The target was a Streptococcus protein of the cysteine hydrolase family, possibly a single domain of it: MTRALLVVDIQQALIDLEPTNKDTYLAKVDKAIAHFRERGEEVIFVQHTEDDRELLALNSKGWQLYAGLDVRKDDKIIRKYFNSAFRKTNLESYLKEKAIDHLVVCGMQVEYCINATLTVGFEKEINLTVLSDAVTTYDRDNMTGQAIMGFYNQTIWPNFAKVIPTDRLN

The starting binder was a nanobody: QVQLQESGGGLVQPGGSLRLSCAASGSTIINKWAGWYRQAPGKQREPVAISVNVDLTWYAEPVKGRFTISRDNAQNKVYLQMNSLKPEDTAVYYCWLKRGPFAPGSWGQGTQVTVSS

Backbone model:
Amino acid sequence: MTRALLVVDIQQALIDLEPTNKDTYLAKVDKAIAHFRERGEEVIFVQHTEDDRELLALNSKGWQLYAGLDVRKDDKIIRKYFNSAFRKTNLESYLKEKAIDHLVVCGMQVEYCINATLTVGFEKEINLTVLSDAVTTYDRDNMTGQAIMGFYNQTIWPNFAKVIPTDRLN
Amino acid sequence: QVQLQESGGGLVQPGGSLRLSCAASGSTIINKWAGWYRQAPGKQREPVAISVNVDLTWYAEPVKGRFTISRDNAQNKVYLQMNSLKPEDTAVYYCWLKRGPFAPGSWGQGTQVTVSS
Repeated sequence: MTRALLVVDIQQALIDLEPTNKDTYLAKVDKAIAHFRERGEEVIFVQHTEDDRELLALNSKGWQLYAGLDVRKDDKIIRKYFNSAFRKTNLESYLKEKAIDHLVVCGMQVEYCINATLTVGFEKEINLTVLSDAVTTYDRDNMTGQAIMGFYNQTIWPNFAKVIPTDRLN
Repeated sequence: QVQLQESGGGLVQPGGSLRLSCAASGSTIINKWAGWYRQAPGKQREPVAISVNVDLTWYAEPVKGRFTISRDNAQNKVYLQMNSLKPEDTAVYYCWLKRGPFAPGSWGQGTQVTVSS
């Protein structure tokens, strides 16, 4: 069983918008990346890409991976255009090429790209772990980001993934 | 279908103020990101201000401290108060609405702002 860390959509514009628990979230992501690096395990970055007029337009400043991330020259970067990191990307073929059958997932947003990616990965029979404190989203007018994270971590994701805090990574 | 109608643009002298308004119909702005983009002649459209909710806002660096985005969820409107206007602010300003950063957005037709002495 070979695993990789999947770091989803940690991009400059999205961090600039101050997601829930931003500093703690980024610290947990950094810890997860360092953990995988220390073990010689793969780290894969996913970069959501939009049309030229959008916030995450290709090659815009906001589209860039967050400058504070430990991104290495040889890391695989998957560009995606839909919520799931699998939809019309080479992620699945890359995982097969590397014999990776377990994804550990972190990033944003909980109710969009993270949930879509976990759901599709489950249907593809990939082993999934989500880092419950290395995911985030934003407050909404009638629901806090913390409440959204709690609902998914506690109610939705245990149905198809192992849900653990980052400090419990083996 | 979502329709966004901007108003409040016009010609103003440097140092002046304008208040842009965007009326949304066909969808509520509640639980949606709303914002203003602008496009100067010969340039790409760029974000100016984004409201994630009533308390969480983002501003592009050139407009920080001069522009204020706000929303009225009850009236389904988004506003951009523009103070201390500069010639560099001359552009067509577009209202924008989407469910979040990963969903397709809706755009208004734009309103012209011209800052000229």

The site consisted mostly of target loops, around Glu50 to Leu55, Tyr81 to Asn83 and Tyr138 to Asn142, with helical residues such as Leu17 and Tyr112 and the strand residue His48. The nanobody, numbered sequentially here, met the Tyr138 loop with CDR1, CDR2 and some framework, while CDR3 reached the target's His48, Glu54 and Asn83. All structures were modelled, and all effects on binding were predicted from them rather than measured. Each mutant was built on, and compared with, the best design so far, the working design.

Val52Phe, in CDR2, was expected to give a weaker binder. The valine had rested against target Tyr138, but with phenylalanine no reliable complex emerged, perhaps because the ring was too bulky.

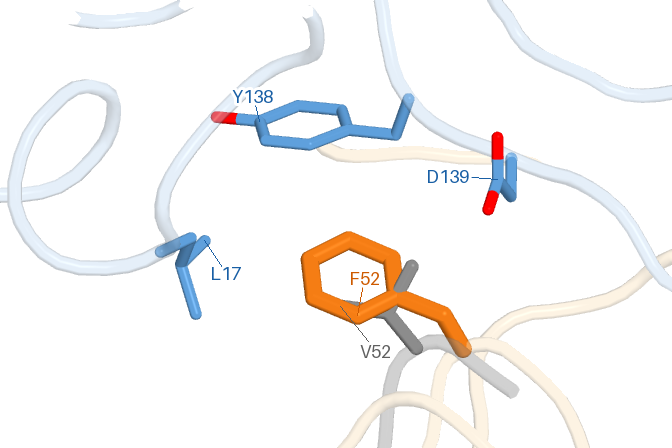
Val52Phe near target Leu17, Tyr138 and Asp139, with the old side chain gray, the new one orange and target residues blue. Throughout, dashed lines are the polar contacts of just the one model drawn; only those that persist from model to model count as bonds in the text.

Phe102Ser, in CDR3, ranked better and became the working design. The phenylalanine had lain against target His48, Asn83, Tyr112 and Cys113. Serine instead touched target Phe82 and hydrogen-bonded to both the backbone and side chain of Asn83, while the binder's Pro101 gained a backbone hydrogen bond to target His48. A small polar residue apparently suited this spot better than a ring.

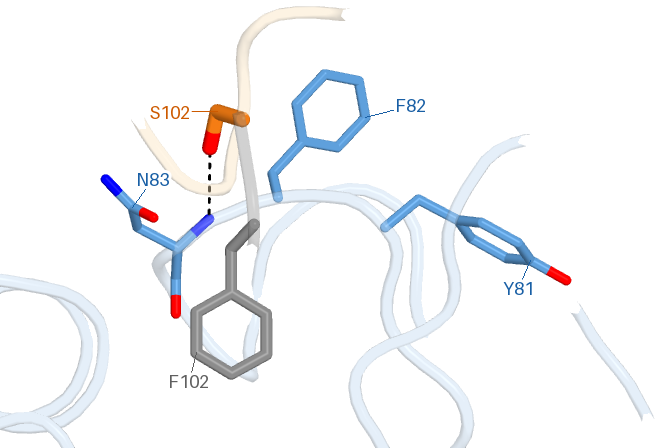
Phe102Ser by target Tyr81, Phe82 and Asn83, with the old binder laid onto the new pose.

Pro104Leu, also in CDR3, was predicted to be harmful. Proline had only grazed target Glu54, and leucine merely brushed Asp51 and Glu54. The contacts did not explain the loss, though proline may have steadied the loop.

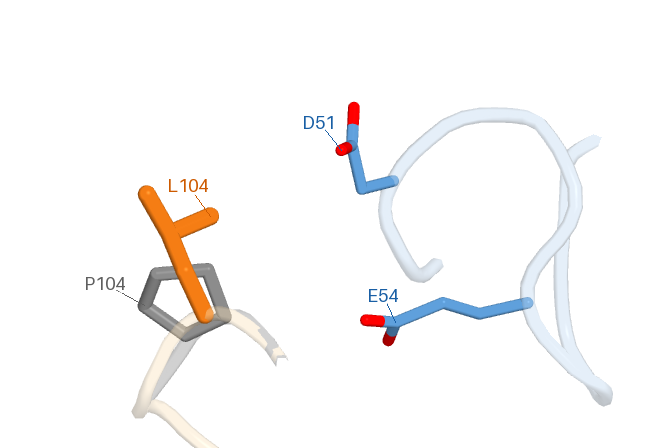
Pro104Leu beside target Asp51 and Glu54.

Asn53Gly in CDR2, combined with Pro101Ser and Gly105Ala in CDR3, ranked worse. Position 53 lost its hydrogen bond to the backbone of target Asp139. Position 101 traded its contacts with target His48 and Tyr112 for a hydrogen bond to Gln109, and the binder's Ser102 let go of the target's Asn83 backbone. Ala105 kept glycine's backbone bond to target Glu54. No mutation could be blamed individually.

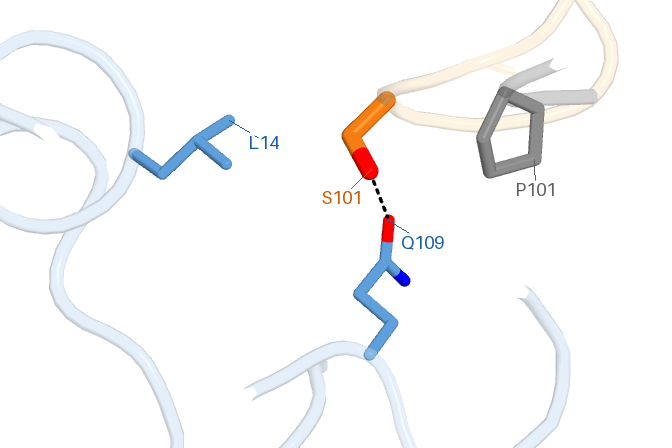
Pro101Ser with target Leu14 and Gln109, the old binder laid onto the new pose.

Asn31Pro, in CDR1, was far less likely to bind, by the model. Asparagine had hydrogen-bonded through its backbone to target Arg140 and Asp141, and through its side chain to Asn142 and the Asp141 backbone. Proline, which has neither a backbone NH nor a side-chain amide, gave no dependable pose.

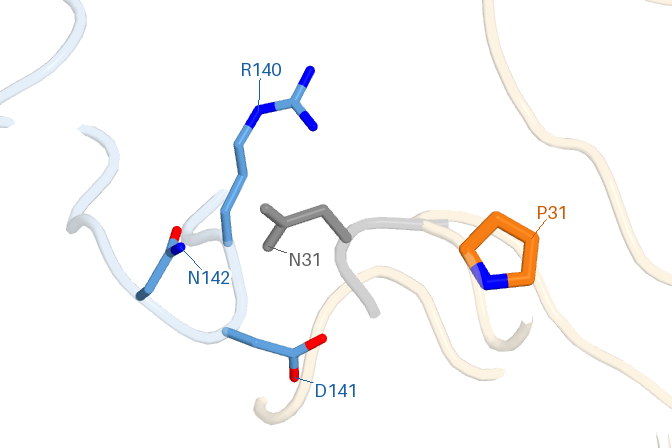
Asn31Pro laid onto the earlier design's pose, with target Arg140, Asp141 and Asn142.

A mutant carrying Ile29Ser and Asn31Ser in CDR1 and Pro104Tyr in CDR3 ranked much worse, and could not be placed with confidence. Ile29 and Pro104 had scarcely reached the target, so the loss of the binder's Asn31 was the natural suspect, though it was not isolated here.

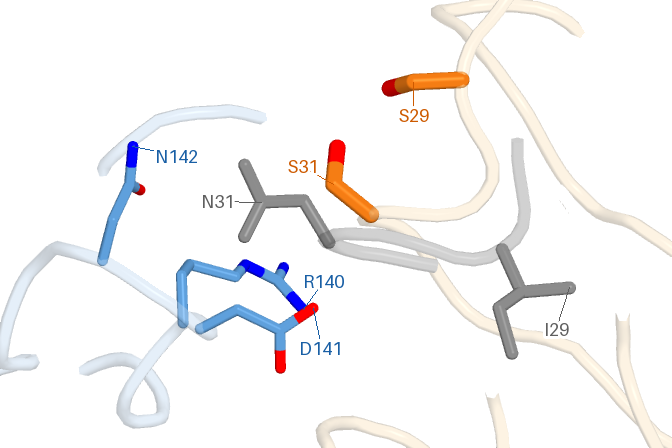
Asn31Ser and Ile29Ser near target Arg140, Asp141 and Asn142.

Asn31Leu was predicted to be severely damaging, again leaving no trustworthy complex. Leucine is close to asparagine in size and keeps the backbone NH, which suggested that the target loop needed the polar amide itself.

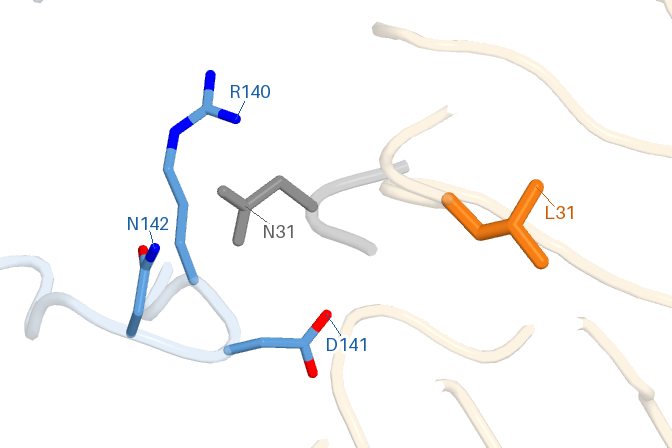
Asn31Leu laid onto the earlier design's pose, beside target Arg140, Asp141 and Asn142.

Gly105Ser, in CDR3, was expected to make a stronger binder and was carried forward. Serine kept the backbone hydrogen bond to target Glu54 and added its hydroxyl, a good partner for a carboxylate. That seemingly outweighed the loss of the binder's Tyr37 bond to the target's Leu55 backbone and of the Ser102 contact with target Phe82. The binder's Ile50 meanwhile shifted from target Leu55 to Leu17.

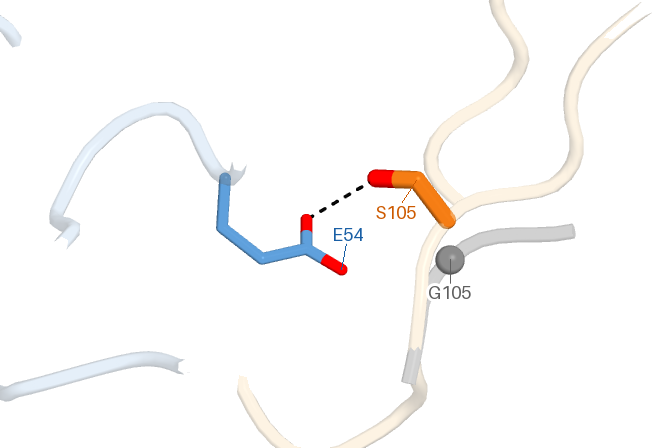
Gly105Ser next to target Glu54.

Together, Trp33Phe in CDR1, Val52Ile in CDR2 and Ser102Leu in CDR3 ranked worse. Phe33 kept target Leu17 and Tyr138 but lost tryptophan's reach to Leu14 and Leu55, and position 52 moved from target Tyr138 to Leu17. Leu102 leaned on target Phe82 and Asn83 without serine's hydrogen bonds, and the binder's Pro101 lost its bond to target His48. Those polar losses were a plausible cause, but an unproven one.

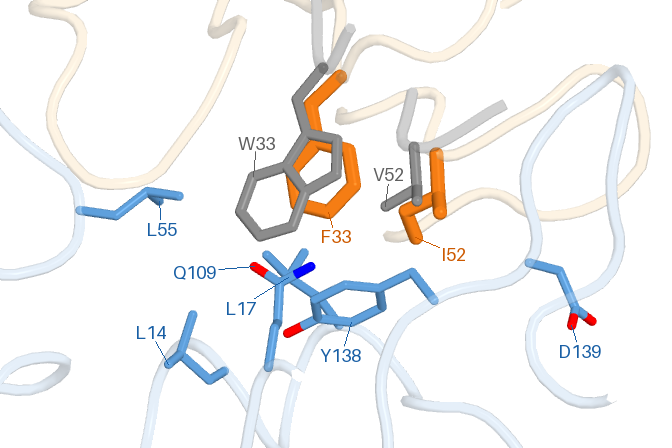
Trp33Phe and Val52Ile among target Leu14, Leu17, Leu55, Gln109, Tyr138 and Asp139.

With Asn31Tyr, a much weaker binder was expected. The backbone bonds to target Arg140 and Asp141 survived, but the ring simply lay against Asp141 and Asn142 where the amide had made hydrogen bonds. The binder's framework Asn73 also lost its bond to target Asp141. Packing seemed a poor substitute for polar pairing.

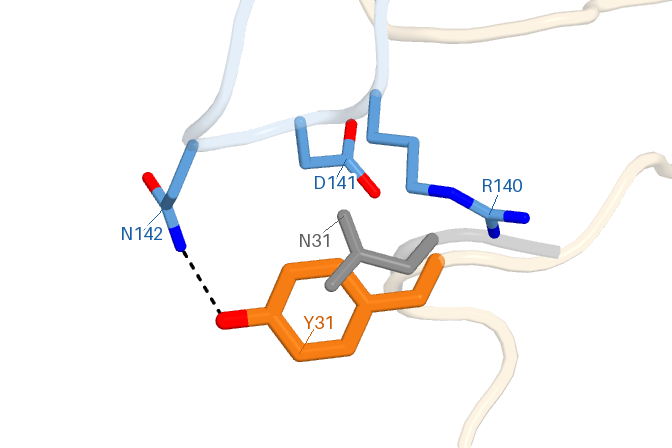
Asn31Tyr against target Arg140, Asp141 and Asn142.

Ser105Arg was predicted to be very harmful. Arginine formed a salt bridge with target Glu54, but gave up serine's backbone and side-chain hydrogen bonds to it. Contacts shifted elsewhere too, with the binder's Trp33 leaving target Leu14 and its Ile50 leaving target Leu17. The long side chain probably disturbed the fit more than its charge repaid.

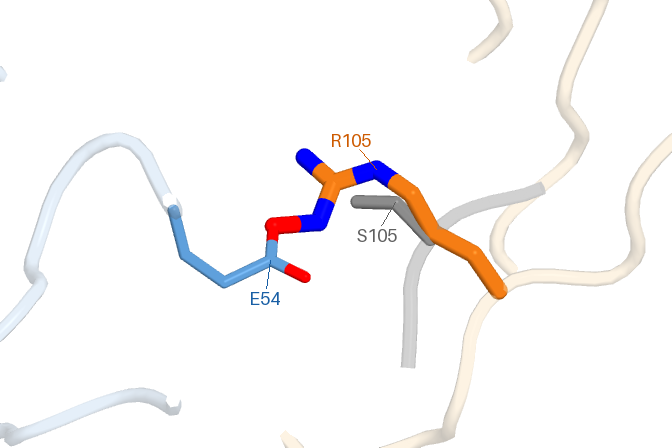
Ser105Arg with target Glu54.

Leu56Arg, in CDR2, was predicted to be harmless, but ranked about the same and was not kept. Leucine had skimmed target Leu17, Glu18 and Tyr138, whereas arginine hydrogen-bonded to the Glu18 backbone. At this apparently peripheral position, the new bond bought little.

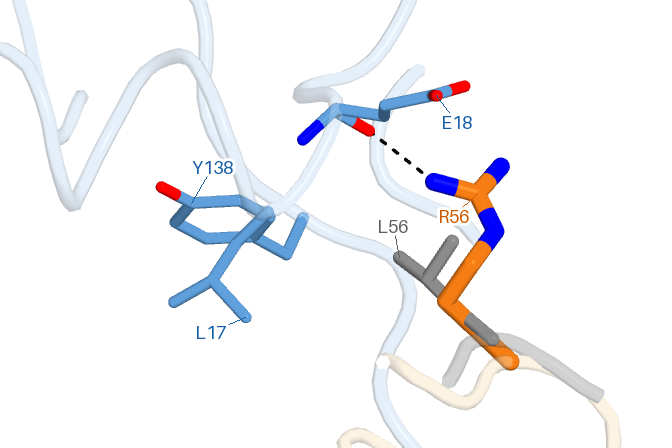
Leu56Arg near target Leu17, Glu18 and Tyr138.

The Ser105Ala mutant ranked far worse. Removing the hydroxyl cost both the side-chain and backbone bonds to target Glu54, and the return of the binder's Tyr37 and Ile50 to target Leu55 did not compensate. This supported the hydroxyl as the source of serine's advantage.

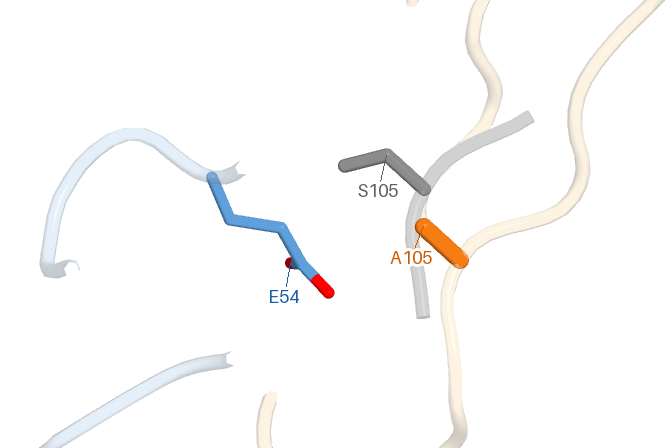
Ser105Ala beside target Glu54.

Ile50Leu, in CDR2, made binding less likely, by the model. Isoleucine had sat against target Leu17, while leucine only just reached Leu55. As the two are isomers, shape probably mattered more than hydrophobicity.

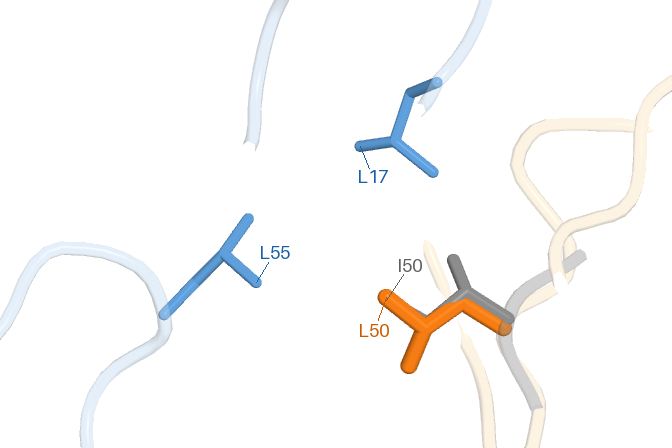
Ile50Leu with target Leu17 and Leu55.

The combination of Trp33Phe, Val52Ile and Asn53Thr was predicted to be advantageous and became the working design. Phe33 and Ile52 each packed against target Leu17 and Tyr138, and the binder's Trp96 picked up target Leu55, which position 33 had released. Thr53 lay along target Asp139 and Arg140, without asparagine's contact to Asp141. The smaller ring and larger aliphatic neighbor may have shared the hydrophobic patch well. The same pair had ranked worse alongside Ser102Leu, however, so the credit could not be divided among keeping Ser102, adding Thr53 and repacking the patch.

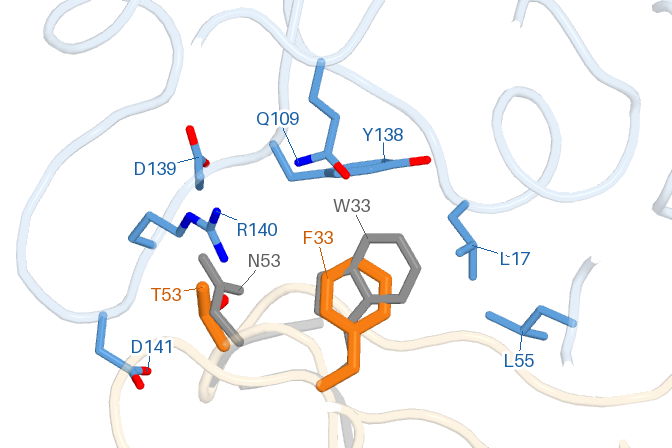
Trp33Phe and Asn53Thr with target Leu17, Leu55, Gln109, Tyr138, Asp139, Arg140 and Asp141.

Ile50Asn, Thr53Ile and Leu56Phe, all in CDR2, were together expected to give a far weaker binder. The original residues had touched target Leu55, the Asp139 and Arg140 pair, and Tyr138, respectively. The mutant had no convincing pose, so the cause stayed uncertain, although an amide facing a leucine was a poor chemical match.

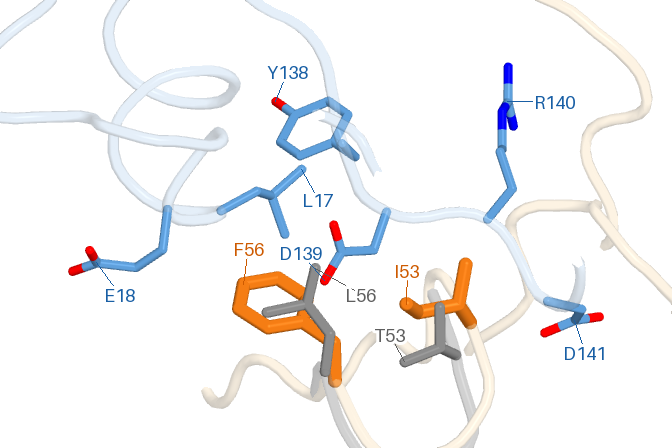
Thr53Ile and Leu56Phe near target Leu17, Glu18 and Tyr138 to Asp141.

Ile30Leu, in CDR1, was predicted to be tolerated, with no real gain, and isoleucine stayed. Either side chain rested on target Asp141, suggesting that branching mattered little here, though the binder's Trp96 lost touch with target Leu55.

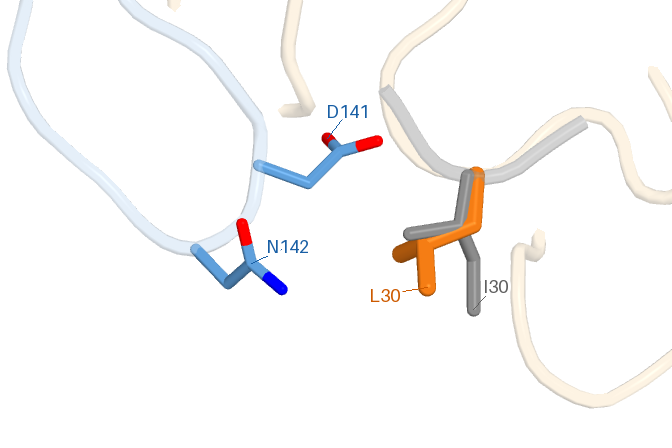
Ile30Leu by target Asp141 and Asn142.

Asn31Arg ranked much worse. Arginine still touched target Arg140 and kept a backbone bond to Asp141, but formed no salt bridge with it. The backbone bond to Arg140 and the amide's bonds to the target's main chain disappeared, as did the binder's Ile30 contact with target Asp141. Like the other replacements, it seemed unable to reproduce asparagine's short-range hydrogen bonding.

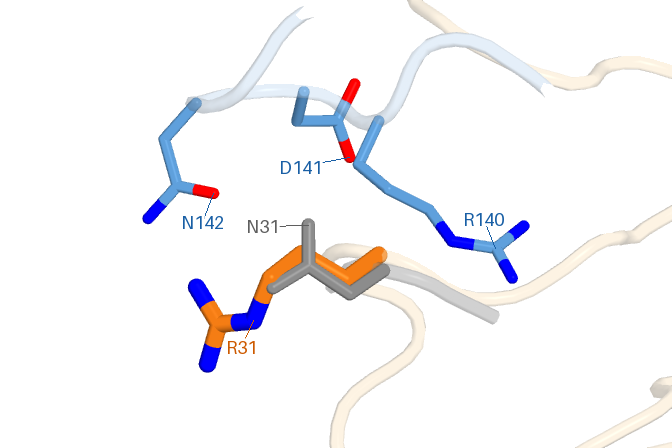
Asn31Arg with target Arg140, Asp141 and Asn142.

The best design overall carried Trp33Phe, Val52Ile, Asn53Thr, Phe102Ser and Gly105Ser. It ranked far better than the start and had a confidently predicted interface: QVQLQESGGGLVQPGGSLRLSCAASGSTIINKFAGWYRQAPGKQREPVAISITVDLTWYAEPVKGRFTISRDNAQNKVYLQMNSLKPEDTAVYYCWLKRGPSAPSSWGQGTQVTVSS

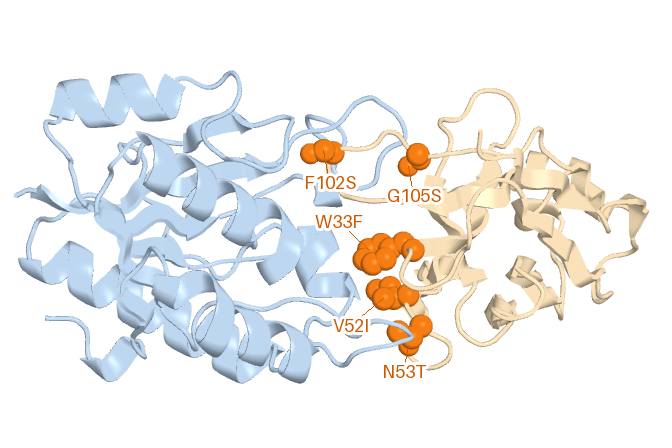
The final complex, with the target pale blue, the binder pale orange and side chains that differ from the start as orange spheres.

The predictions favored a binder with short polar side chains at its anchor points: Asn31 against the target's Arg140 to Asn142 backbone, Ser102 against target Asn83, and Ser105 against target Glu54. Around these, the binder's Arg71 and Asn73 held target Asp141, its Lys98 paired with target Glu50 and Glu54, and its Pro101 met target His48 and Tyr112. For the hydrophobic patch of target Leu17, Leu55 and Tyr138, the model preferred closely fitted nonpolar residues, namely Ile50, and Phe33 with Ile52 when accompanied by Thr53. Binder positions 30 and 56 each accepted a substitution without benefit. The predictions argued against replacing Asn31, putting a large hydrophobic residue at 102, an aromatic ring at 52 or leucine at 50 or 104, and trading the Ser105 hydroxyl away, even for a salt bridge.